The target, an LprI-like (lysozyme inhibitor) N-terminal domain-containing protein from Acinetobacter, or possibly one domain of it: MHFLSAIILTVGSLSAMAVNAQSGGSQAYNQCLNTSYGQNKIIITCIDKELKIQEKLLKKYYKSNLENNASHQKNLEQQHQLWLNRMKQQCHFGVTSSFIEIKQKKCLLEMTKERVYYYEMKQIGYK

The starting binder, a nanobody of 114 residues: QVQLVESGGGLVQAEGSLRLSCLVSGDISDASDLGWYRQAPGKQREFVARIIMGFLISYADSVRGRFTISKDNSKKTLYLQMGSLQPEDTAVYYCRLRDDGEYWGQGTQVTVSS

Here is the predicted structure of the unmutated complex.
């Protein structure tokens, strides 16, 4: 009579741990946004600069994970491709205005920051 | 200072094909946003195609299925393969690089005759 209650509690405990979306933008990025005063052209430039930084970190930590896990390299490559495909799906917008361009680039920036954090934490666990 | 030079424009009949090239003076393997825009007479410059982060490709609805954007990092060149061209594709085509700033080429004329 009590086995269903235990199953419900177990399912309730499997809530995905939130990826730390608050790993933080760089101080330079936040400063750039604060001085933009809502001007879309400046906001886009702020995002572009931060995205370039995050892309470099992504490549660095991804490469490090591949090197530290040579026996699992194909699986890591597959998971990376699945993540790229997820980003294509979530951040896919037709670009018709600067507002839509900002929305797309923010989507890309946030997903990239989350993946950088994921790879960085895996790297710390190895050495 | 990044410089962009478009080439490959010209006169072509409807249903024809052209390939545009954009030679970039700097490395493009890490460029976060490379794209093509166009401006027809009497119209505002409009988006055509972009490559973001080296992999995310986006097209304007009017060219999807007919145009293909690509790049060759070793040649520092962005391409636009244009097929099934129509008179409404007539425009000056511009290459754009967006990174730590925004850079434009001077454009190449594409004219599609009926």
């Amino acid at each position: 009579m009590h086995f269903l209650s235990a199953i419900i509690l177990t399912v309730g405990s499997l809530s995905a741990m939130a990826v730390n979306a608050q790993s933080g933008g760089s101080q330079a990025y936040n400063q750039c946004l604060n001085t933009s005063y809502g001007q879309n052209k400046i906001i886009i430039t702020c995002i572009d600069k931060e995205l370039k930084i995050q892309e470099k970190l992504l490549k660095k930590y991804y490469k490090s994970n591949l090197e530290n896990n040579a026996s699992h390299q194909k699986n890591l490559e597959q998971q990376h491709q699945l993540w790229l495909n997820r980003m294509k799906q979530q951040c896919h917008f037709g670009v018709t205005s600067s507002f839509i361009e900002i929305k797309q680039k923010k989507c890309l920036l946030e997903m990239t920051k989350e993946r950088v954090y994921y790879y960085e934490m895996k790297q710390i666990g190895y050495k | 200072q990044v410089q962009l030079v478009e080439s490959g424009g010209g006169l072509v009949q409807a249903e024809g094909s052209l390939r545009l090239s954009c030679l970039v003076s700097g490395d493009i393997s890490d460029a976060s946003d490379l794209g093509w825009y166009r401006q027809a007479p009497g119209k505002q410059r409009e988006f055509v195609a972009r490559i973001i982060m080296g992999f995310l490709i986006s097209y304007a609805d009017s060219v999807r299925g007919r145009f293909t954007i690509s790049k060759d990092n070793s040649k520092k060149t962005l391409y636009l393969q244009m097929g099934s061209l129509q008179p409404e594709d007539t425009a000056v085509y511009y290459c754009r690089l967006r990174d730590d700033g925004e850079y434009w080429g001077q454009g190449t004329q594409v004219t599609v005759s009926s």

The site was mostly helical. Target Leu51, Leu84, Met87 and Leu108 offered nonpolar surface, among acidic Asp48, Glu55 and Glu101 and a scattering of lysines. The binder's CDR2 loop covered the nonpolar part, while all three CDR loops supplied salt bridges. Residues are numbered sequentially along each chain, without an antibody scheme. All structures and outcomes here were computed, and no experiment supports the judgments of binding. The starting design served as the initial running best.

The first variant carried serine in place of binder Asp30 in CDR1 and valine in place of Asp100 in CDR3, a pair that is expected to hurt. Asp30 had formed a salt bridge with target Lys59, and Asp100 had grazed target Lys49. Removing negative charge near lysines may have contributed, but no reliable pose emerged to show it.

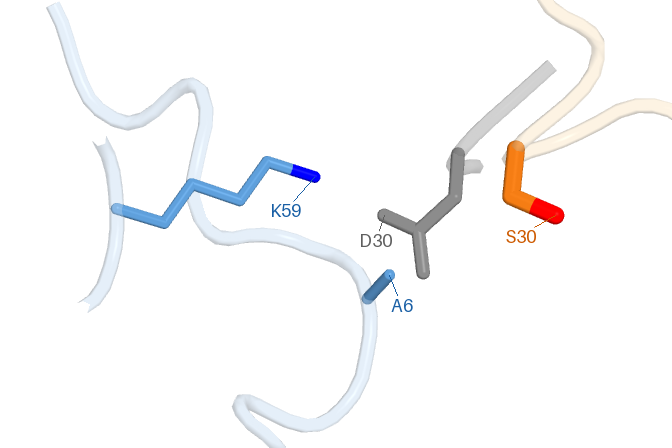
Serine in place of binder Asp30, with the old side chain gray, the new one orange and target residues, including Lys59, blue. Dashes in these pictures mark polar contacts in a single prediction; a bond that most other predictions lack is treated as absent in the text.

Glutamine in place of binder Asp33 in CDR1, with serine in place of Arg50 in CDR2, is expected to hurt badly. Asp33 had paired with target Lys105, while Arg50 had paired with target Glu101 and hydrogen-bonded to Gln104. Each also sat near a like charge, so neutral side chains would remove repulsion along with attraction. The variant could not be placed with confidence, and the starting design stayed.

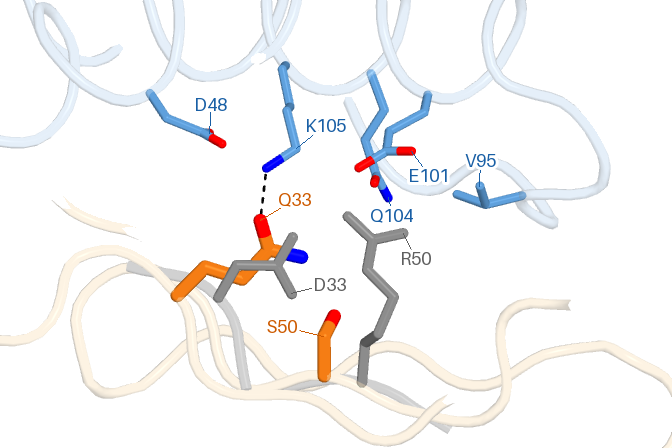
Glutamine and serine in place of binder Asp33 and Arg50, near target Glu101, Gln104 and Lys105.

Next came glycine in place of binder Phe55 in CDR2 and histidine in place of Asp99 in CDR3. This is expected to hurt severely. The phenyl ring had rested on target Leu84, Met87 and Lys88, and Asp99 had formed a salt bridge with target Lys52. Glycine has no side chain to cover that patch, a plausible cost, although the new pose was uncertain.

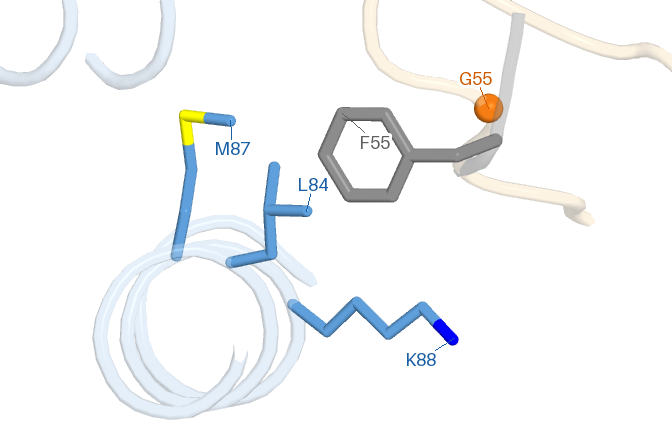
Glycine in place of binder Phe55, overlaid on the earlier pose beside target Leu84, Met87 and Lys88.

Within CDR3, histidine in place of binder Arg98 and arginine in place of Asp99 are expected to hurt greatly. Arg98 had lain against target Ile44, paired with Asp48, and hydrogen-bonded to Thr45 and the Lys41 backbone. No dependable pose resulted. Histidine is shorter and mostly neutral, and the new arginine might have repelled target Lys52.

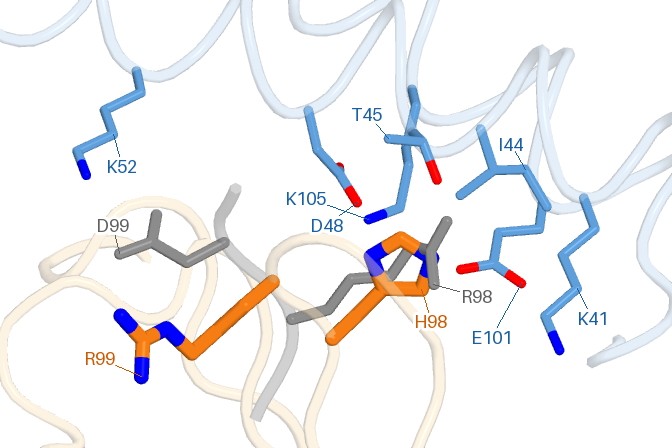
Histidine and arginine in place of binder Arg98 and Asp99, with target Ile44, Thr45, Asp48 and Lys52.

A variant with isoleucine in place of both binder Leu56 in CDR2 and Arg96 in CDR3 is expected to hurt. Leu56 had packed against target Lys88 and Leu108, and Arg96 had made a salt bridge with target Glu101. Isoleucine branches closer to the backbone than leucine and lacks arginine's charge. With the pose unresolved, either difference could have mattered.

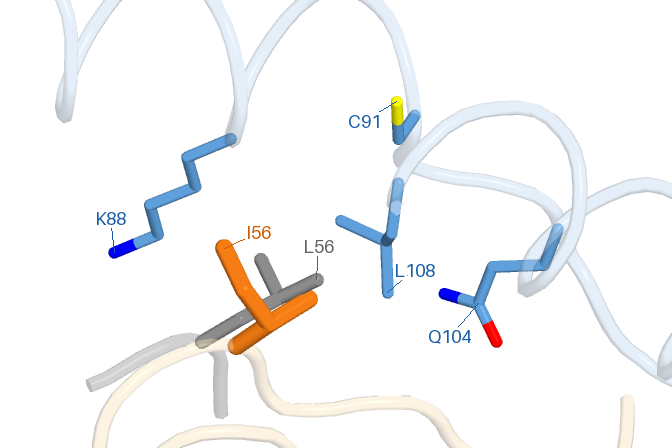
Isoleucine in place of binder Leu56, among target Lys88, Cys91, Gln104 and Leu108.

Tyrosine went in place of binder Arg50 and asparagine in place of Phe55, and together they are expected to hurt. Tyrosine could not reproduce the salt bridge to target Glu101, and small, polar asparagine seemed a poor match for target Leu84 and Met87. The prediction gave no trustworthy arrangement in which to check either idea.

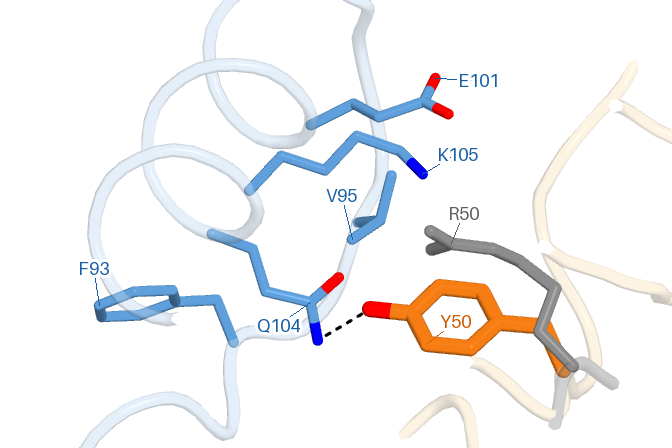
Tyrosine in place of binder Arg50, near target Val95, Glu101, Gln104 and Lys105.

Lysine in place of binder Ser32 in CDR1, combined with tryptophan in place of Phe55, is expected to hurt a great deal. Ser32 had only brushed target Glu55, and the variant found no convincing pose. A long cation may have suited this lysine-rich surface poorly, or the larger ring may not have fitted against target Leu84, Met87 and Lys88. The running best was still the starting design.

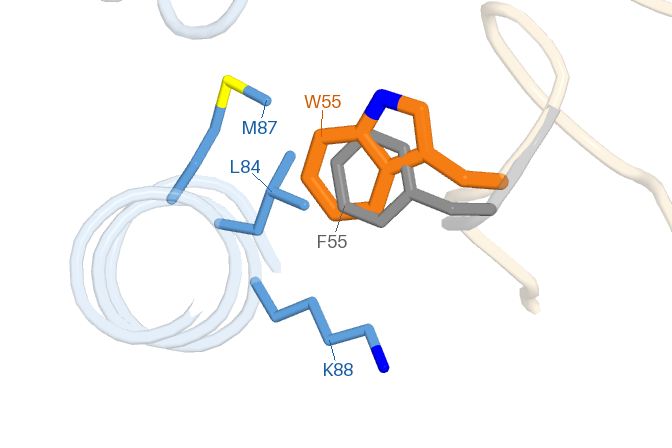
Tryptophan in place of binder Phe55, overlaid on the earlier pose with target Leu84, Met87 and Lys88.

Phenylalanine in place of binder Leu56, with aspartate in place of Glu102 in CDR3, is expected to help. Phe56 kept the packing against target Lys88 and Leu108 and extended it to Cys91 and Gln104. Binder Glu102 had scarcely reached target Lys41, and Asp102 made no lasting contact, so the broader ring was the likelier cause, though it was not tested alone.

Elsewhere, binder Ile52 gained packing on target Lys105, and binder Arg98 a salt bridge to target Glu101. Binder Arg50 lost its hydrogen bond to target Gln104, and binder Met53 left target Met87 and Leu108. This variant became the running best.

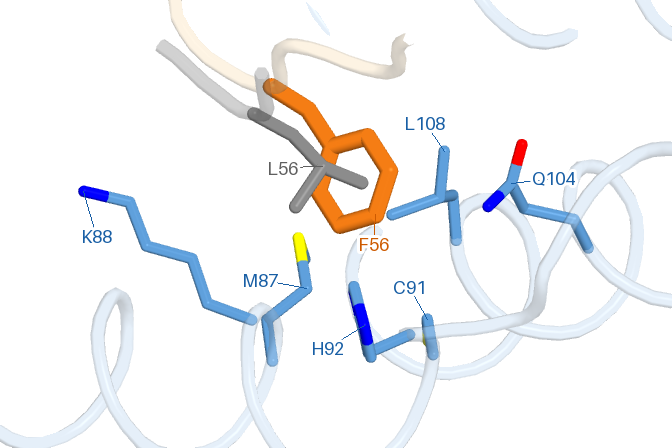
Phenylalanine in place of binder Leu56, among target Lys88, Cys91, Gln104 and Leu108.

Valine in place of binder Ala31 in CDR1 and methionine in place of Arg98 are expected to make little difference. Arg98 had packed against target Ile44 and paired with Asp48 and Glu101, whereas Met98 merely skimmed target Lys52 and Glu55. Val31 lost alanine's faint touch on target Glu55. The binder adopted a different pose, and these contacts did not explain the unchanged outcome. Neither substitution was kept.

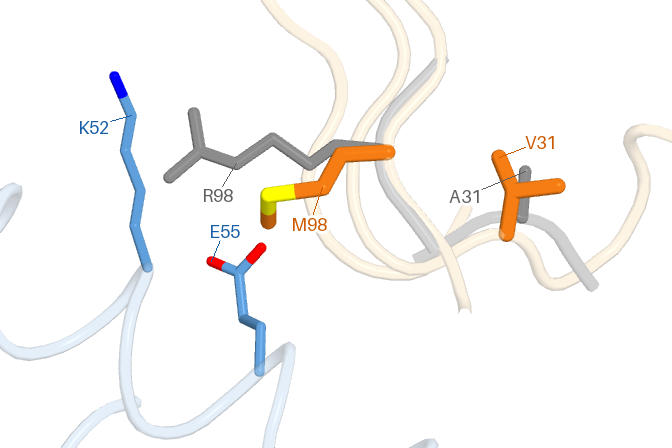
Methionine and valine in place of binder Arg98 and Ala31, with the old binder overlaid on the new pose near target Lys52 and Glu55.

The pairing of glutamate in place of binder Asp30 with asparagine in place of Met53 in CDR2 is expected to hurt heavily. Asp30 had bridged to target Lys59, and Met53 had lain across target Leu51, Glu55 and Thr112. Glutamate preserved the charge, so losing methionine's flexible nonpolar chain seemed the more probable cause, but there was no firm pose to confirm it.

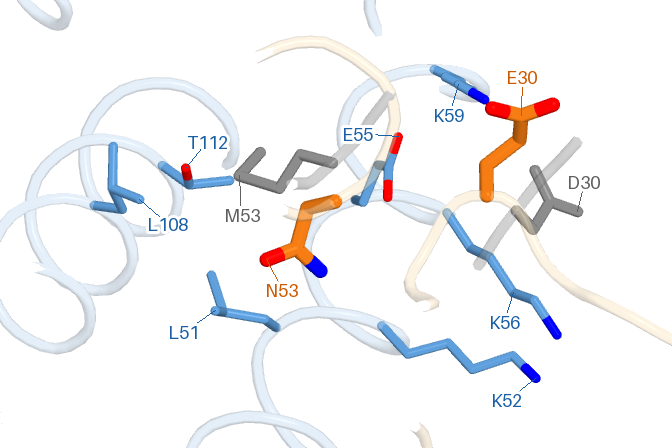
Asparagine and glutamate in place of binder Met53 and Asp30, overlaid on the earlier pose with target Leu51, Glu55, Lys59 and Thr112.

Arginine in place of binder Ser32 came with tyrosine in place of Phe55, and the combination is expected to hurt sharply. In the running best, Ser32 packed against target Lys52, an awkward neighbour for arginine. Tyrosine would add a hydroxyl near nonpolar target Leu84 and Met87. The pose was unreliable, and because a cation at binder position 32 again accompanied an altered ring at 55, their effects could not be separated.

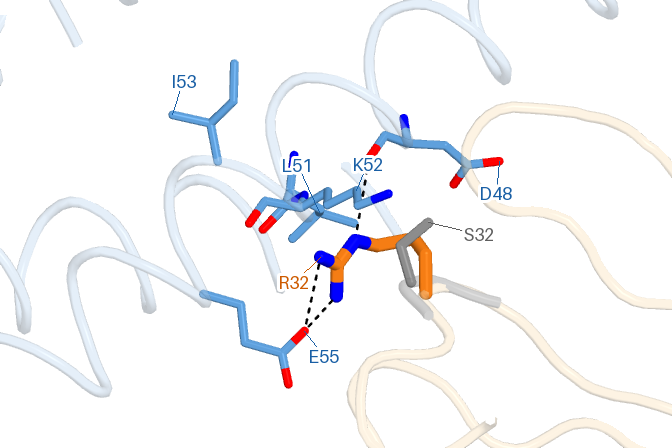
Arginine in place of binder Ser32, beside target Asp48, Leu51, Lys52 and Glu55.

Asparagine in place of both binder Ser32 and Ser58, the latter in CDR2, is expected to help. Asn32 stayed against target Lys52 and added a hydrogen bond to the backbone of target Asp48. Ser58 had been only loosely in touch with target Phe93, Val95 and Gln104, whereas Asn58 packed against Val95 and hydrogen-bonded to Gln104 and the Phe93 backbone. The amides probably spanned gaps that serine bridged poorly. Binder Ile52 lost its packing on target Lys105, and both substitutions were carried forward.

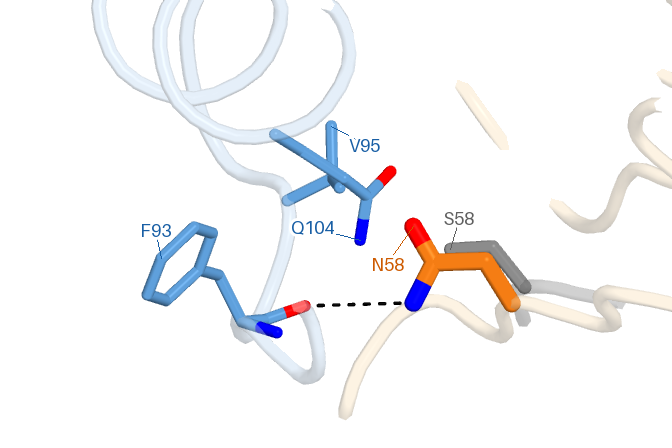
Asparagine in place of binder Ser58, with target Phe93, Val95 and Gln104.

Another variant put aspartate in place of binder Gly54 in CDR2 and glycine in place of Asp99, which is expected to help. Gly54 had made no steady contact, but Asp54 formed a salt bridge with target Lys59 despite nearby Glu55. Gly99 gave up the packing and salt bridge with target Lys52 and only grazed Asp48 and Lys49.

Binder Ser29 gained a backbone hydrogen bond to target Lys52, while binder Asp30 released target Lys59 and the binder's framework Phe47 left target Val95. The lysines had in effect changed partners, perhaps letting the loops sit more comfortably. This became the running best.

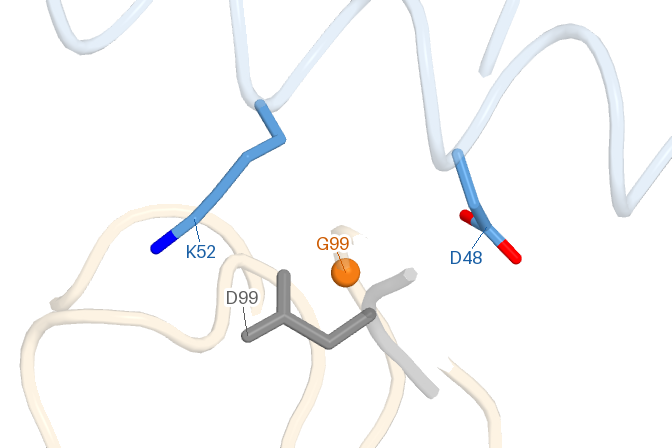
Glycine in place of binder Asp99, near target Asp48 and Lys52.

Threonine in place of binder Asp54 and valine in place of Phe56 are expected to hurt considerably. Thr54 lost the salt bridge to target Lys59 and hardly reached Glu55. Val56 just brushed target Lys88, Gln104 and Leu108 and no longer met Cys91, and the backbone hydrogen bond from binder Ser29 also disappeared. Lost charge pairing and lost packing could both account for the large drop, and the variant was discarded.

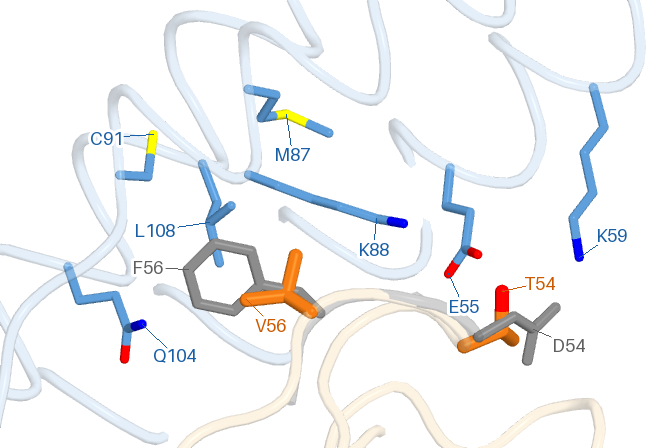
Valine and threonine in place of binder Phe56 and Asp54, with target Lys59, Lys88, Cys91, Gln104 and Leu108.

With tryptophan in place of binder Asp30 and aspartate in place of Arg50, the change is expected to help. Asp30 had made a backbone hydrogen bond to target Lys52, which Trp30 only skimmed. Arg50 had engaged target Glu101 and Gln104 while lying close to Lys105, and Asp50 held no stable contact. Binder Asp100 gained packing and a salt bridge with target Lys49, as binder Arg98 lost its bridge to target Asp48. Relief of repulsion from target Lys105 was possible, but the contacts did not clearly explain the gain. Both substitutions entered the running best.

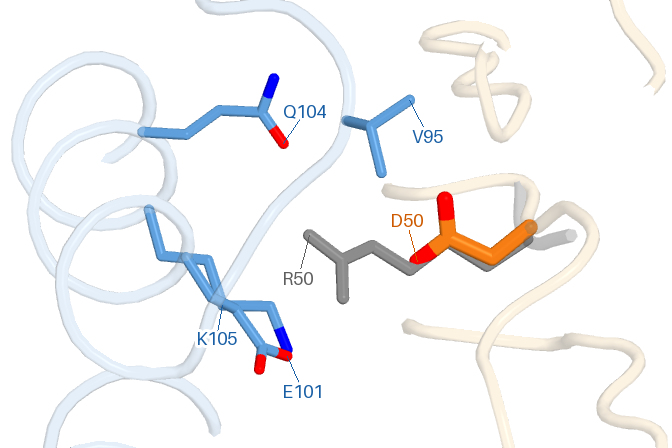
Aspartate in place of binder Arg50, near target Val95, Glu101, Gln104 and Lys105.

Threonine in place of binder Ser29 in CDR1, alongside asparagine in place of Arg98, is expected to hurt badly. Ser29 had been at the fringe of target Lys52 and Lys56, and Arg98 had still paired with target Glu101. No credible pose was found. Losing that salt bridge may have mattered in this setting, although methionine had been tolerated earlier in a different pose.

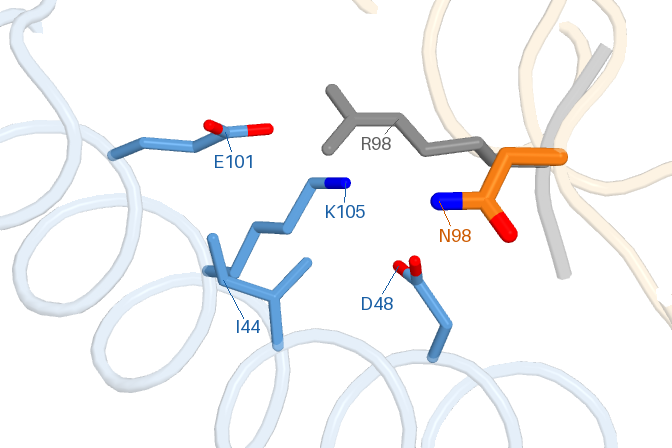
Asparagine in place of binder Arg98, overlaid on the earlier pose with target Ile44, Asp48, Glu101 and Lys105.

Aspartate in place of binder Trp30 and serine in place of Arg98 are expected to hurt. Where tryptophan had hardly touched, Asp30 packed against target Lys52, made a backbone hydrogen bond to it and paired with Lys56. Ser98 packed against and hydrogen-bonded to target Asp48, but the bridge to target Glu101 was gone.

Binder Asn32 moved its hydrogen bond from the backbone to the side chain of target Asp48 and took over target Leu51 from binder Met53. Binder Arg96 came near the like charge of target Lys105, and binder Asp100 lost its packing on target Lys49. The new contacts apparently did not repay these costs, and the running best stood.

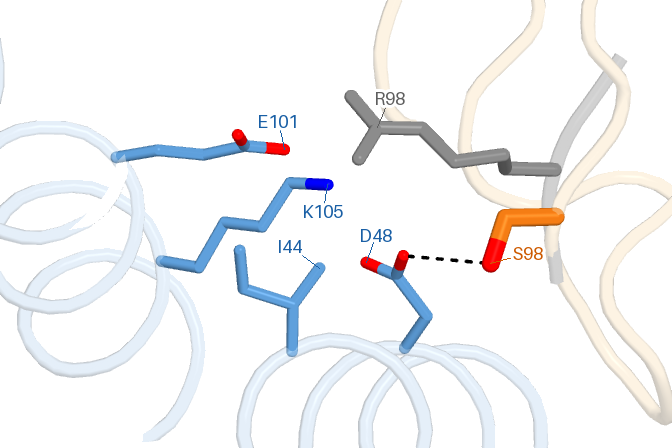
Serine in place of binder Arg98, with target Ile44, Asp48, Glu101 and Lys105.

The best design overall carried Trp30, Asn32, Asp50, Asp54, Phe56, Asn58, Gly99 and Asp102. Its interface was modelled with confidence, and it was predicted to bind far better than the start.

Its sequence: QVQLVESGGGLVQAEGSLRLSCLVSGDISWANDLGWYRQAPGKQREFVADIIMDFFINYADSVRGRFTISKDNSKKTLYLQMGSLQPEDTAVYYCRLRGDGDYWGQGTQVTVSS

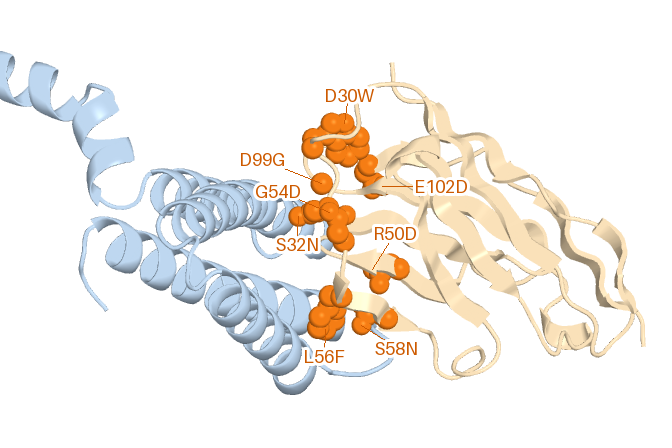
The whole final complex, with the target pale blue, the binder pale orange and the side chains that differ from the start as orange spheres.

For this target, the predictions favored a nonpolar core in CDR2. Binder Phe55 covered target Leu84, Met87 and Lys88, and binder Phe56 spanned target Lys88, Cys91, Gln104 and Leu108. Beside them, binder Ile52 met target Leu108, and binder Met53 lay along target Leu51, Glu55 and Thr112.

Around that core, they favored neutral amides at binder positions 32 and 58, hydrogen-bonded to the target's Asp48 backbone and Gln104. Acids at binder positions 33, 54 and 100 paired with target Lys105, Lys59 and Lys49, respectively, and binder Arg98 paired with target Glu101. Not every salt bridge needed preserving, since binder Asp30, Arg50 and Asp99 were all replaced in improved variants.

Because substitutions always came in pairs, advice on any single position remains an inference. Within that limit, the predictions argued against replacing binder Phe55, even with another aromatic, and against a beta-branched residue at 56, a short polar one at 53 or a long cation at 32. In this pose, they also argued against giving up arginine at 98.